Mutating a minibinder against a Brevundimonas helix-turn-helix protein

We start with an 82-residue minibinder that lays its first and third helices against a helix-turn-helix domain-containing protein from Brevundimonas sp. All structures and binding effects here are computed, and only experiments could confirm them.

The target sequence: MHFRPAANDVLVAEDLAFVQWFGVSAGRARVLSMLWRAQGEIVSASCFGLSRRSVYVYVSELRMALDPGAIHTRSKSGYALTQSGLDECRAALGAMHRWWSSEAAESRSLAA

The starting binder: SSFIFDILREIRRSSSSLREALRLLEREAERLRERAARLEARMAAGGADEEAREELDYLRLGANGFALYVTQFWPEDEREAQ

A model of the two together, with the target as the first chain:
């Protein structure tokens, strides 16, 4: 099955989770979300709706936010999350899901 | 600085259903759109820089992303009860 990354102007819930968990800007979170949705498959630099230089800078900043090994550069100007990067994104989404659930429990406890 | 998540926290705590949460978030999204419009006008008047661009992107992410986040992360068993 061929993965097609979301269009640049289509927001996804992962964007908000990644902004919060990794402390990155909305633009960097957008790039990370597209890499995450590709599930380790290569995403061409042209798919992000940014110049090649901007993608290079954003990926560099994402490596600092996640870790140096989280994103591989593949072929000419393509990028993919490594297993380490996939694990970090999965952990971030799980933590944000648990945070969402815990707020309801905390509210009920406080009201009592 | 993650005021978007402060809004989400309040909505989660105050809502017993997905429908109620989405209704309340619609009002918050409109407020963020108004802030984004004012920022856009200021940028057009000569205040555009990287910091303003990032703030604008953040406001738009909040205003347009609330429903997506809440819908994806709302507990499955609570949806059936509503």
């Amino acid at each position: 099955m061929h993965f097609r990354p979301a269009a640049n102007d289509v927001l996804v819930a992962e964007d908000l989770a990644f902004v919060q968990w990794f402390g990155v800007s909305a633009g960097r979170a957008r790039v990370l979300s597209m890499l995450w949705r590709a599930q380790g498959e290569i995403v061409s630099a042209s798919c992000f709706g940014l110049s090649r230089r901007s993608v290079y800078v954003y990926v560099s900043e994402l490596r600092m936010a996640l870790d140096p090994g989280a994103i591989h550069t593949r072929s000419k100007s393509g990028y993919a999350l490594t297993q380490s990067g996939l694990d970090e994104c999965r952990a971030a989404l799980g933590a944000m899901h648990r945070w969402w659930s815990s707020e309801a429990a905390e509210s009920r406890s406080l009201a009592a | 600085s993650s005021f978007i998540f402060d809004i989400l926290r309040e909505i989660r705590r105050s809502s017993s259903s997905l429908r109620e949460a989405l209704r309340l978030l619609e009002r918050e999204a409109e407020r963020l759109r108004e802030r984004a419009a004012r920022l856009e006008a200021r940028m057009a008047a000569g205040g555009a820089d990287e910091e303003a661009r990032e703030e604008l992107d953040y406001l738009r992410l909040g205003a347009n992303g609330f429903a997506l986040y809440v819908t994806q992360f709302w507990p499955e068993d609570e949806r059936e009860a509503q």

On the binder's first helix, F5 lies against target L16, Q20, M96 and W99, while R9, R12 and R13 gather around target E103. On the third, L61 meets target D15, L16 and A26, and Y69, V70 and F73 rest on target W100, joined by W74 from the following loop. Each round mutates the incumbent, the best design so far.

What does R12V+F73Q do? It makes predicted binding much weaker. Binder R12 hydrogen-bonds to the backbone of target W100, and F73 lies against target H97 and W100. Valine cannot make that bond and glutamine has no aromatic face. Either loss could matter, but the variant cannot be placed reliably on the target.

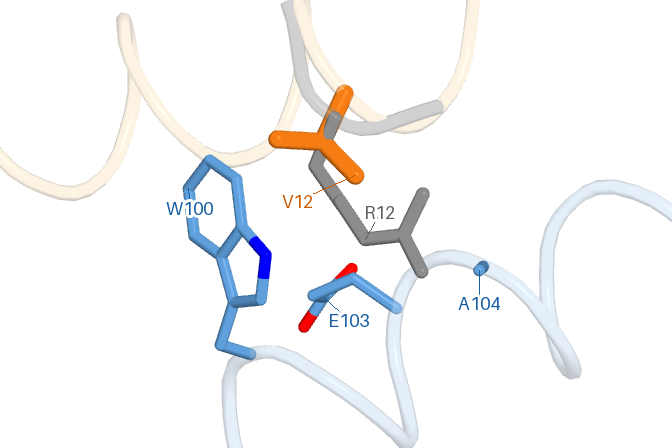
R12V is overlaid on the earlier pose near target W100, E103 and A104, with the old side chain gray, the new one orange and target residues blue. Each close-up shows one of several predicted models, with close polar atoms joined by dashes; the text follows the consensus of the predictions, so the two can differ.

How about R12Q+L61I? This is a far poorer predicted binder, with no dependable pose. Glutamine removes a positive charge beside target E103, and isoleucine moves a side-chain branch near target L16. We cannot separate their effects.

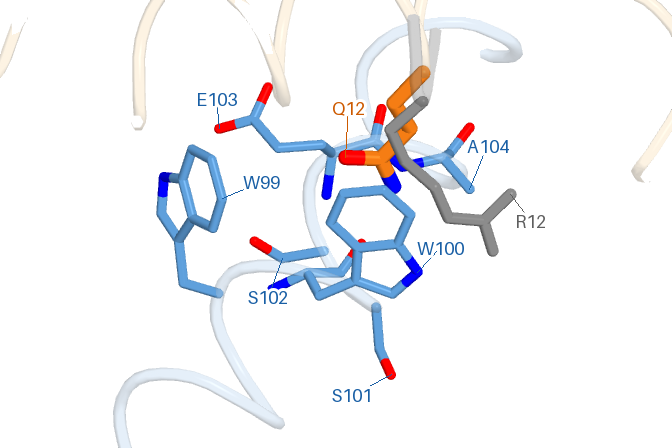
R12Q is overlaid on the earlier pose near target W100, E103 and A104.

What follows from F5L+R9K+F73I? The combination is predicted to be very harmful, and its placement is uncertain. Both phenylalanines lose their rings, and lysine replaces the arginine paired with target E103. Preserving hydrophobicity and charge is apparently not enough in at least one place.

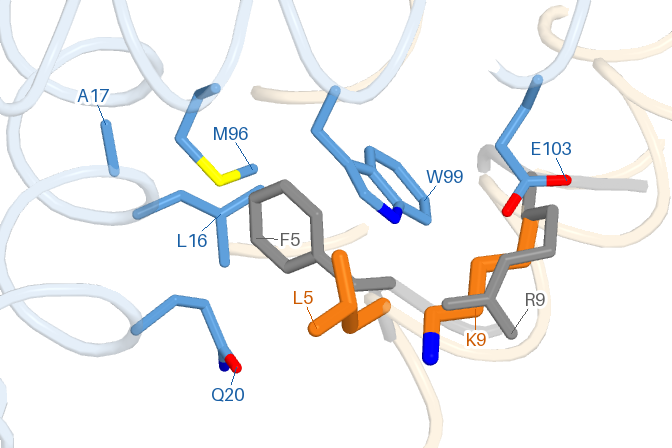
F5L and R9K appear with target L16, Q20, M96, W99 and E103.

Does E54N change anything? It is predicted to be harmless but no improvement, so the incumbent stays. Binder E54 only grazes target S25, and asparagine finds no lasting partner, suggesting the charge is dispensable. Elsewhere, binder L61 gains target V12 while Y58 loses target V19.

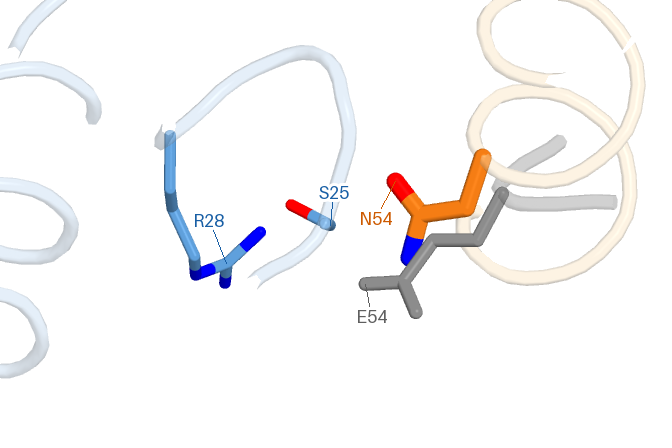
E54N appears with target S25 and R28.

What would you expect of Y69F? Predicted binding is much stronger, and this becomes the incumbent. Tyrosine touches target L16 and W100; phenylalanine keeps both and adds M96 and W99. Binder F73 also gains target A17, L93 and M96. Removing the hydroxyl probably lets the ring settle into a hydrophobic patch where a polar group is costly to bury.

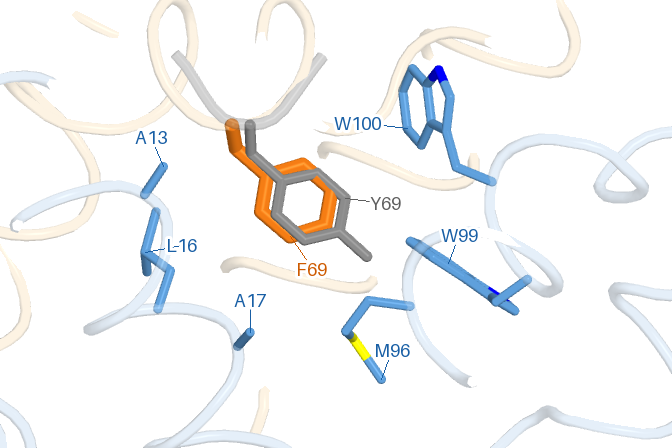
Y69F appears with target L16, M96, W99 and W100.

Where does R12N+L68R take us? To a poorer predicted binder. Asparagine keeps the hydrogen bond to target W100, but binder position 68 loses target A13, and binder R9 loses its salt bridge to target E103. Weakened charge pairing or an arginine beside hydrophobic target V12 could be responsible.

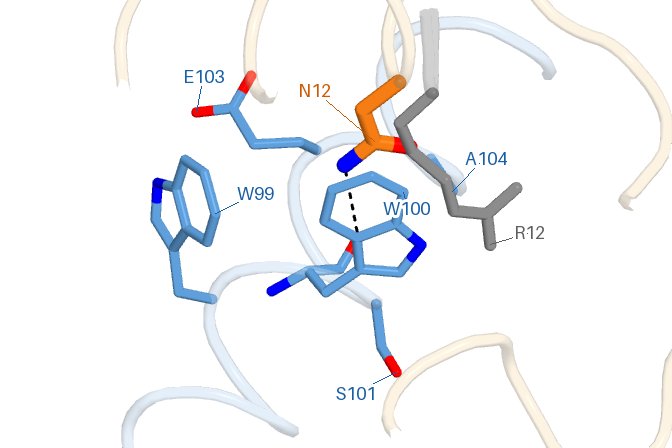
R12N appears with target W100, E103 and A104.

And I4V+L68A? The pair is predicted to be helpful and is carried forward. Binder position 4 only brushes target L16, before and after, while position 68 trades target V12 and A13 for D9. Smaller side chains may fit more easily here, though neither mutation can take the credit alone.

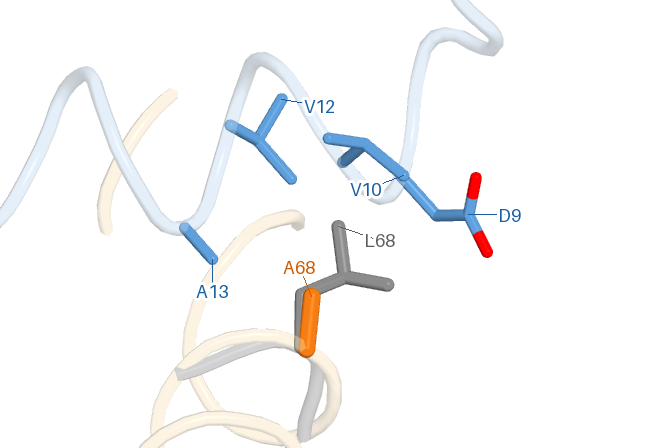
L68A appears with target D9, V12 and A13.

What happens with F5M+V70G? Predicted binding is far weaker. Methionine retains target Q20, M96 and W99 but loses L16, and glycine gives up target W100. Glycine may also loosen the helix. A new contact between binder F73 and target A13 evidently does not compensate.

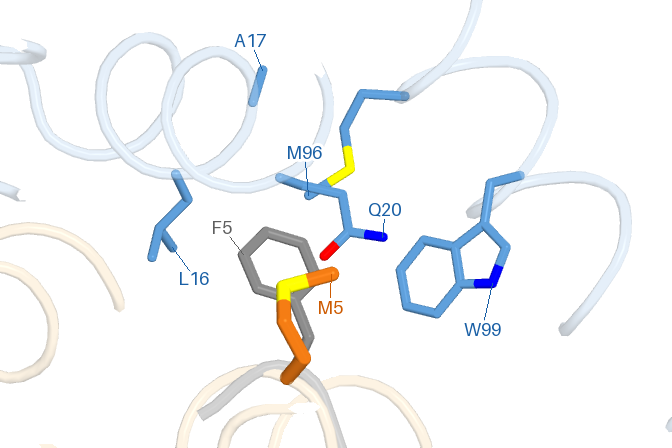
F5M appears with target L16, Q20, M96 and W99.

How does L25A+R60L+F66I fare? It is a better predicted binder and takes over as incumbent. Binder positions 25 and 60 have no persistent target contact in either form, and 66 only skims target L16. Binder V4 now rests against L16, hinting at a subtle repositioning, but the contacts do not clearly explain the gain.

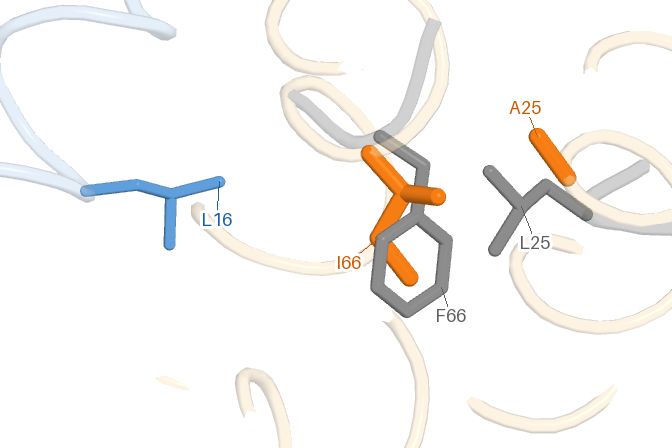
F66I and L25A are shown with target L16.

What about R9F alone? It is predicted to be very harmful, leaving no trustworthy pose. Arginine lies along target W99 and forms a salt bridge with E103. A phenyl ring might supply packing but cannot pair with the acid, which plausibly accounts for the loss.

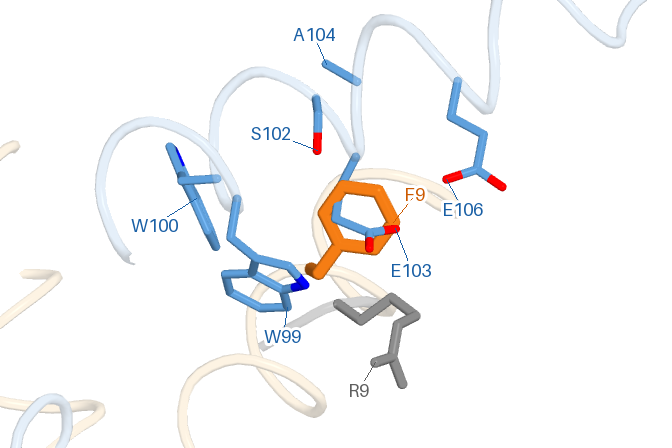
R9F is overlaid on the earlier pose near target W99 and E103.

What is your guess for E54G? Predicted binding is much weaker, with no settled placement. Binder E54 has no stable target partner in the incumbent, so contacts offer no explanation. Since asparagine is tolerated here, glycine's flexibility may be undermining the third helix.

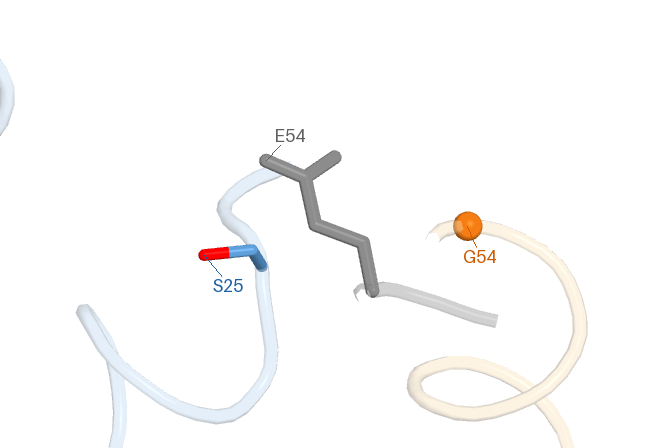
E54G is overlaid on the earlier pose near target S25.

How does L61E+Q72L compare? It is a far poorer predicted binder whose position is unresolved. Binder L61 nestles among target V12, D15, L16 and A26, while Q72 touches target A13. Glutamate would bring a charge into a mostly hydrophobic site beside an aspartate, a likely penalty, although Q72L may contribute.

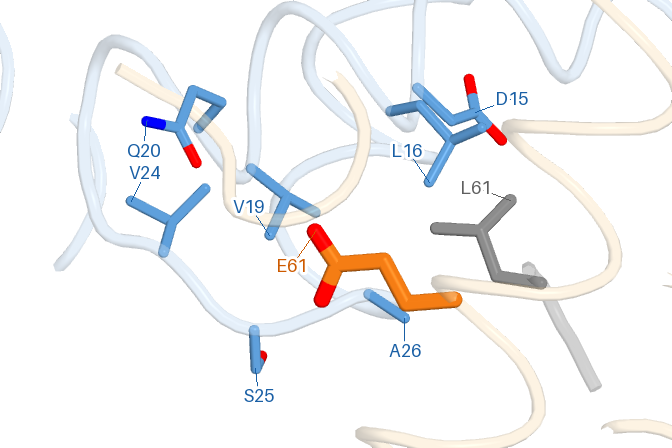
L61E is overlaid on the earlier pose near target D15, L16 and A26.

What does R12L do by itself? Predicted binding is weaker. Leucine still touches target W100, E103 and A104, but the hydrogen bond to the W100 backbone disappears, and binder L8 and F69 lose target W99. Arginine's charged, hydrogen-bonding tip seems to offer something that packing cannot replace.

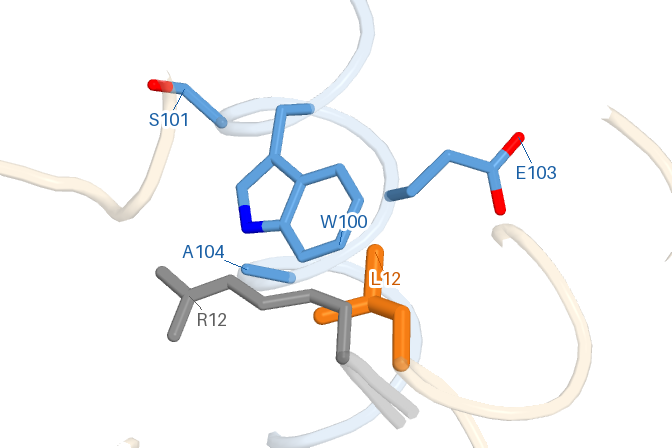
R12L appears with target W100, E103 and A104.

What of W74M, in the loop? It is predicted to be very harmful, and no reliable pose emerges. Binder W74 leans on target W100, and a thin, flexible methionine is probably a poor substitute for its broad ring.

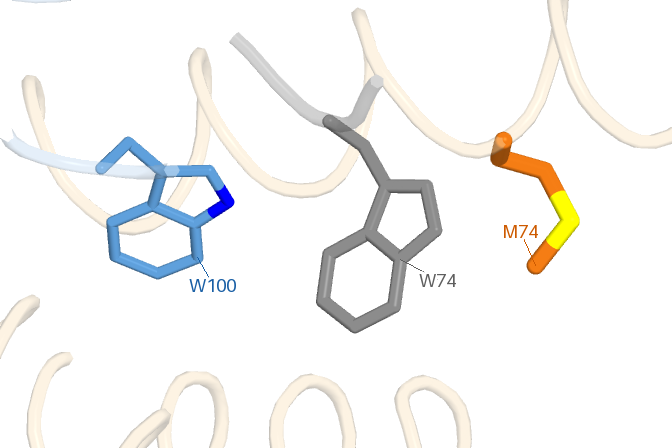
W74M is overlaid on the earlier pose beside target W100.

What comes of V70L? Predicted binding is far weaker, and the arrangement becomes uncertain. Binder V70 also touches target W100. Leucine is hydrophobic too but reaches farther, so the space may suit only a compact side chain.

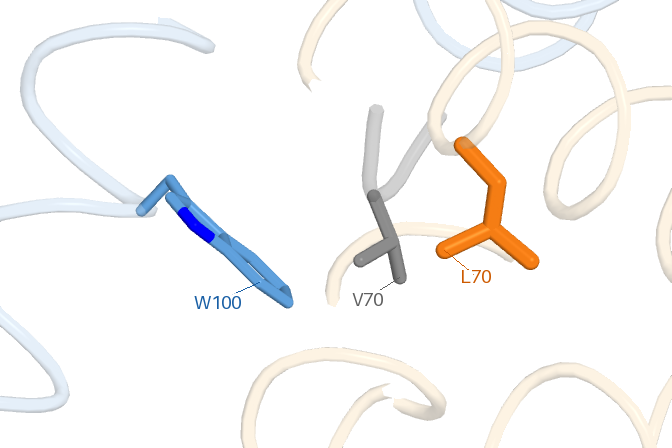
V70L is overlaid on the earlier pose beside target W100.

How would you judge D57N+L61F+F73Y? It gives a much poorer predicted binder with no convincing pose. Binder D57 scarcely reaches target A26, L61 occupies the site around target L16, and F73 meets target L93, M96, H97 and W100. Crowding at 61 or a buried hydroxyl at 73 could explain it, but neither is tested alone.

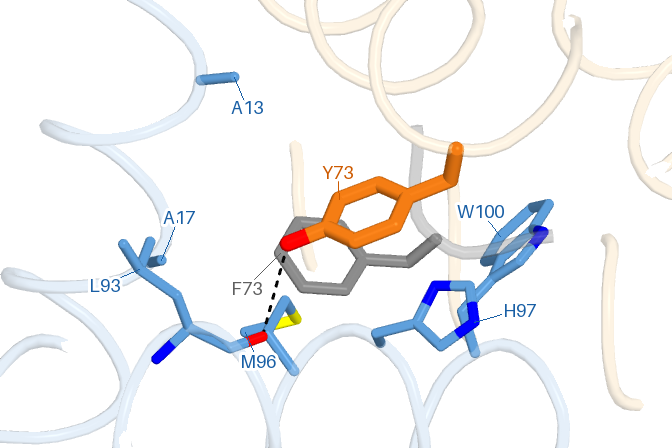
F73Y appears with target L93, M96, H97 and W100.

And S1H+W74V? Together they are predicted to be very harmful, leaving the placement in doubt. Binder S1 hardly meets target Q20, whereas W74 rests on target W100. Given the result for W74M, losing the tryptophan is the likelier cause.

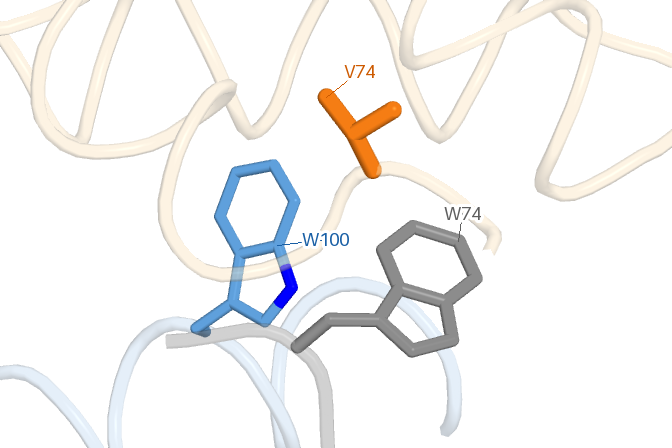
W74V is overlaid on the earlier pose beside target W100.

What is the effect of R13A? Predicted binding is much weaker, without a dependable pose. Binder R13 forms a salt bridge with target E103 and touches S107. Alanine has neither the charge nor the reach, and the neighboring arginines apparently cannot cover for it.

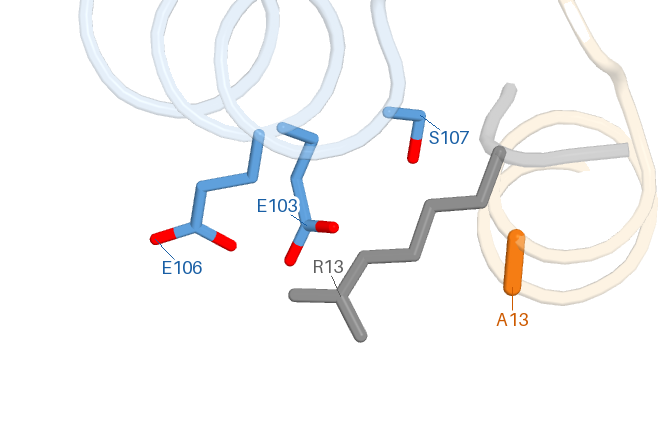
R13A appears with target E103, E106 and S107.

What happens with R13A+F69M+V70M? This is a far poorer predicted binder. Binder position 13 lets go of the target. M69 keeps target L16 and M96 and gains A13, but loses W99 and W100, while M70 still touches target W100. Binder L8 and R9 also lose target W99. Since R13A alone is so costly, we cannot tell what the methionines contribute.

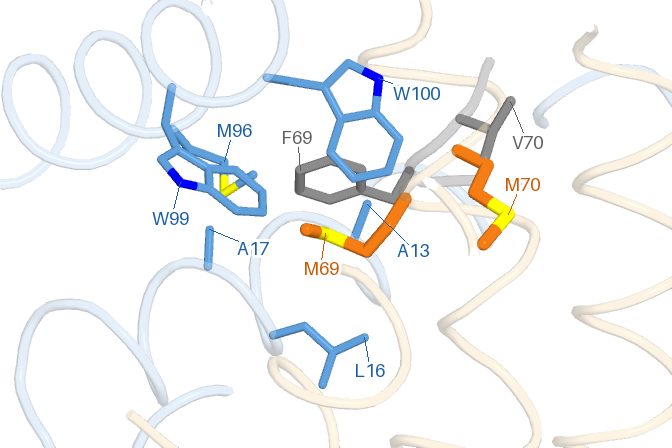
F69M and V70M appear with target A13, L16, M96, W99 and W100.

The best design overall carries I4V+L25A+R60L+F66I+L68A+Y69F. It is a far better predicted binder than the start, and its interface is modelled with confidence.

Its sequence: SSFVFDILREIRRSSSSLREALRLAEREAERLRERAARLEARMAAGGADEEAREELDYLLLGANGIAAFVTQFWPEDEREAQ

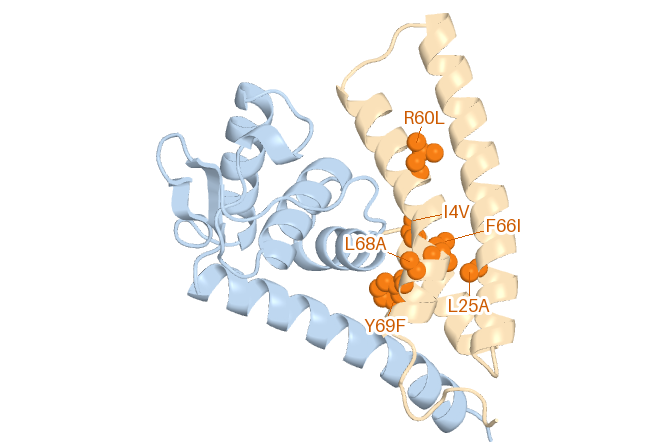
The whole final complex shows the target in pale blue and the binder in pale orange, with side chains that differ from the start as orange spheres.

So what does this target want? The predictions favor closely fitted hydrophobic side chains over target L16, M96, W99 and W100. On the binder, that means phenylalanine rather than tyrosine at 69, compact valine at 70 and tryptophan at 74. They also favor keeping F5, L61 and F73, though that evidence comes from combined mutations, as does the support for V4, A25, L60, I66 and A68.

Around target E103, the predictions favor arginines: binder R9 and R13 for salt bridges, and R12 for its hydrogen bond to the backbone of target W100. They argue against removing those charges, replacing the central aromatic rings with aliphatic chains, adding polar groups to the hydrophobic patch, or introducing glycine at 54 or 70 in the binder's third helix.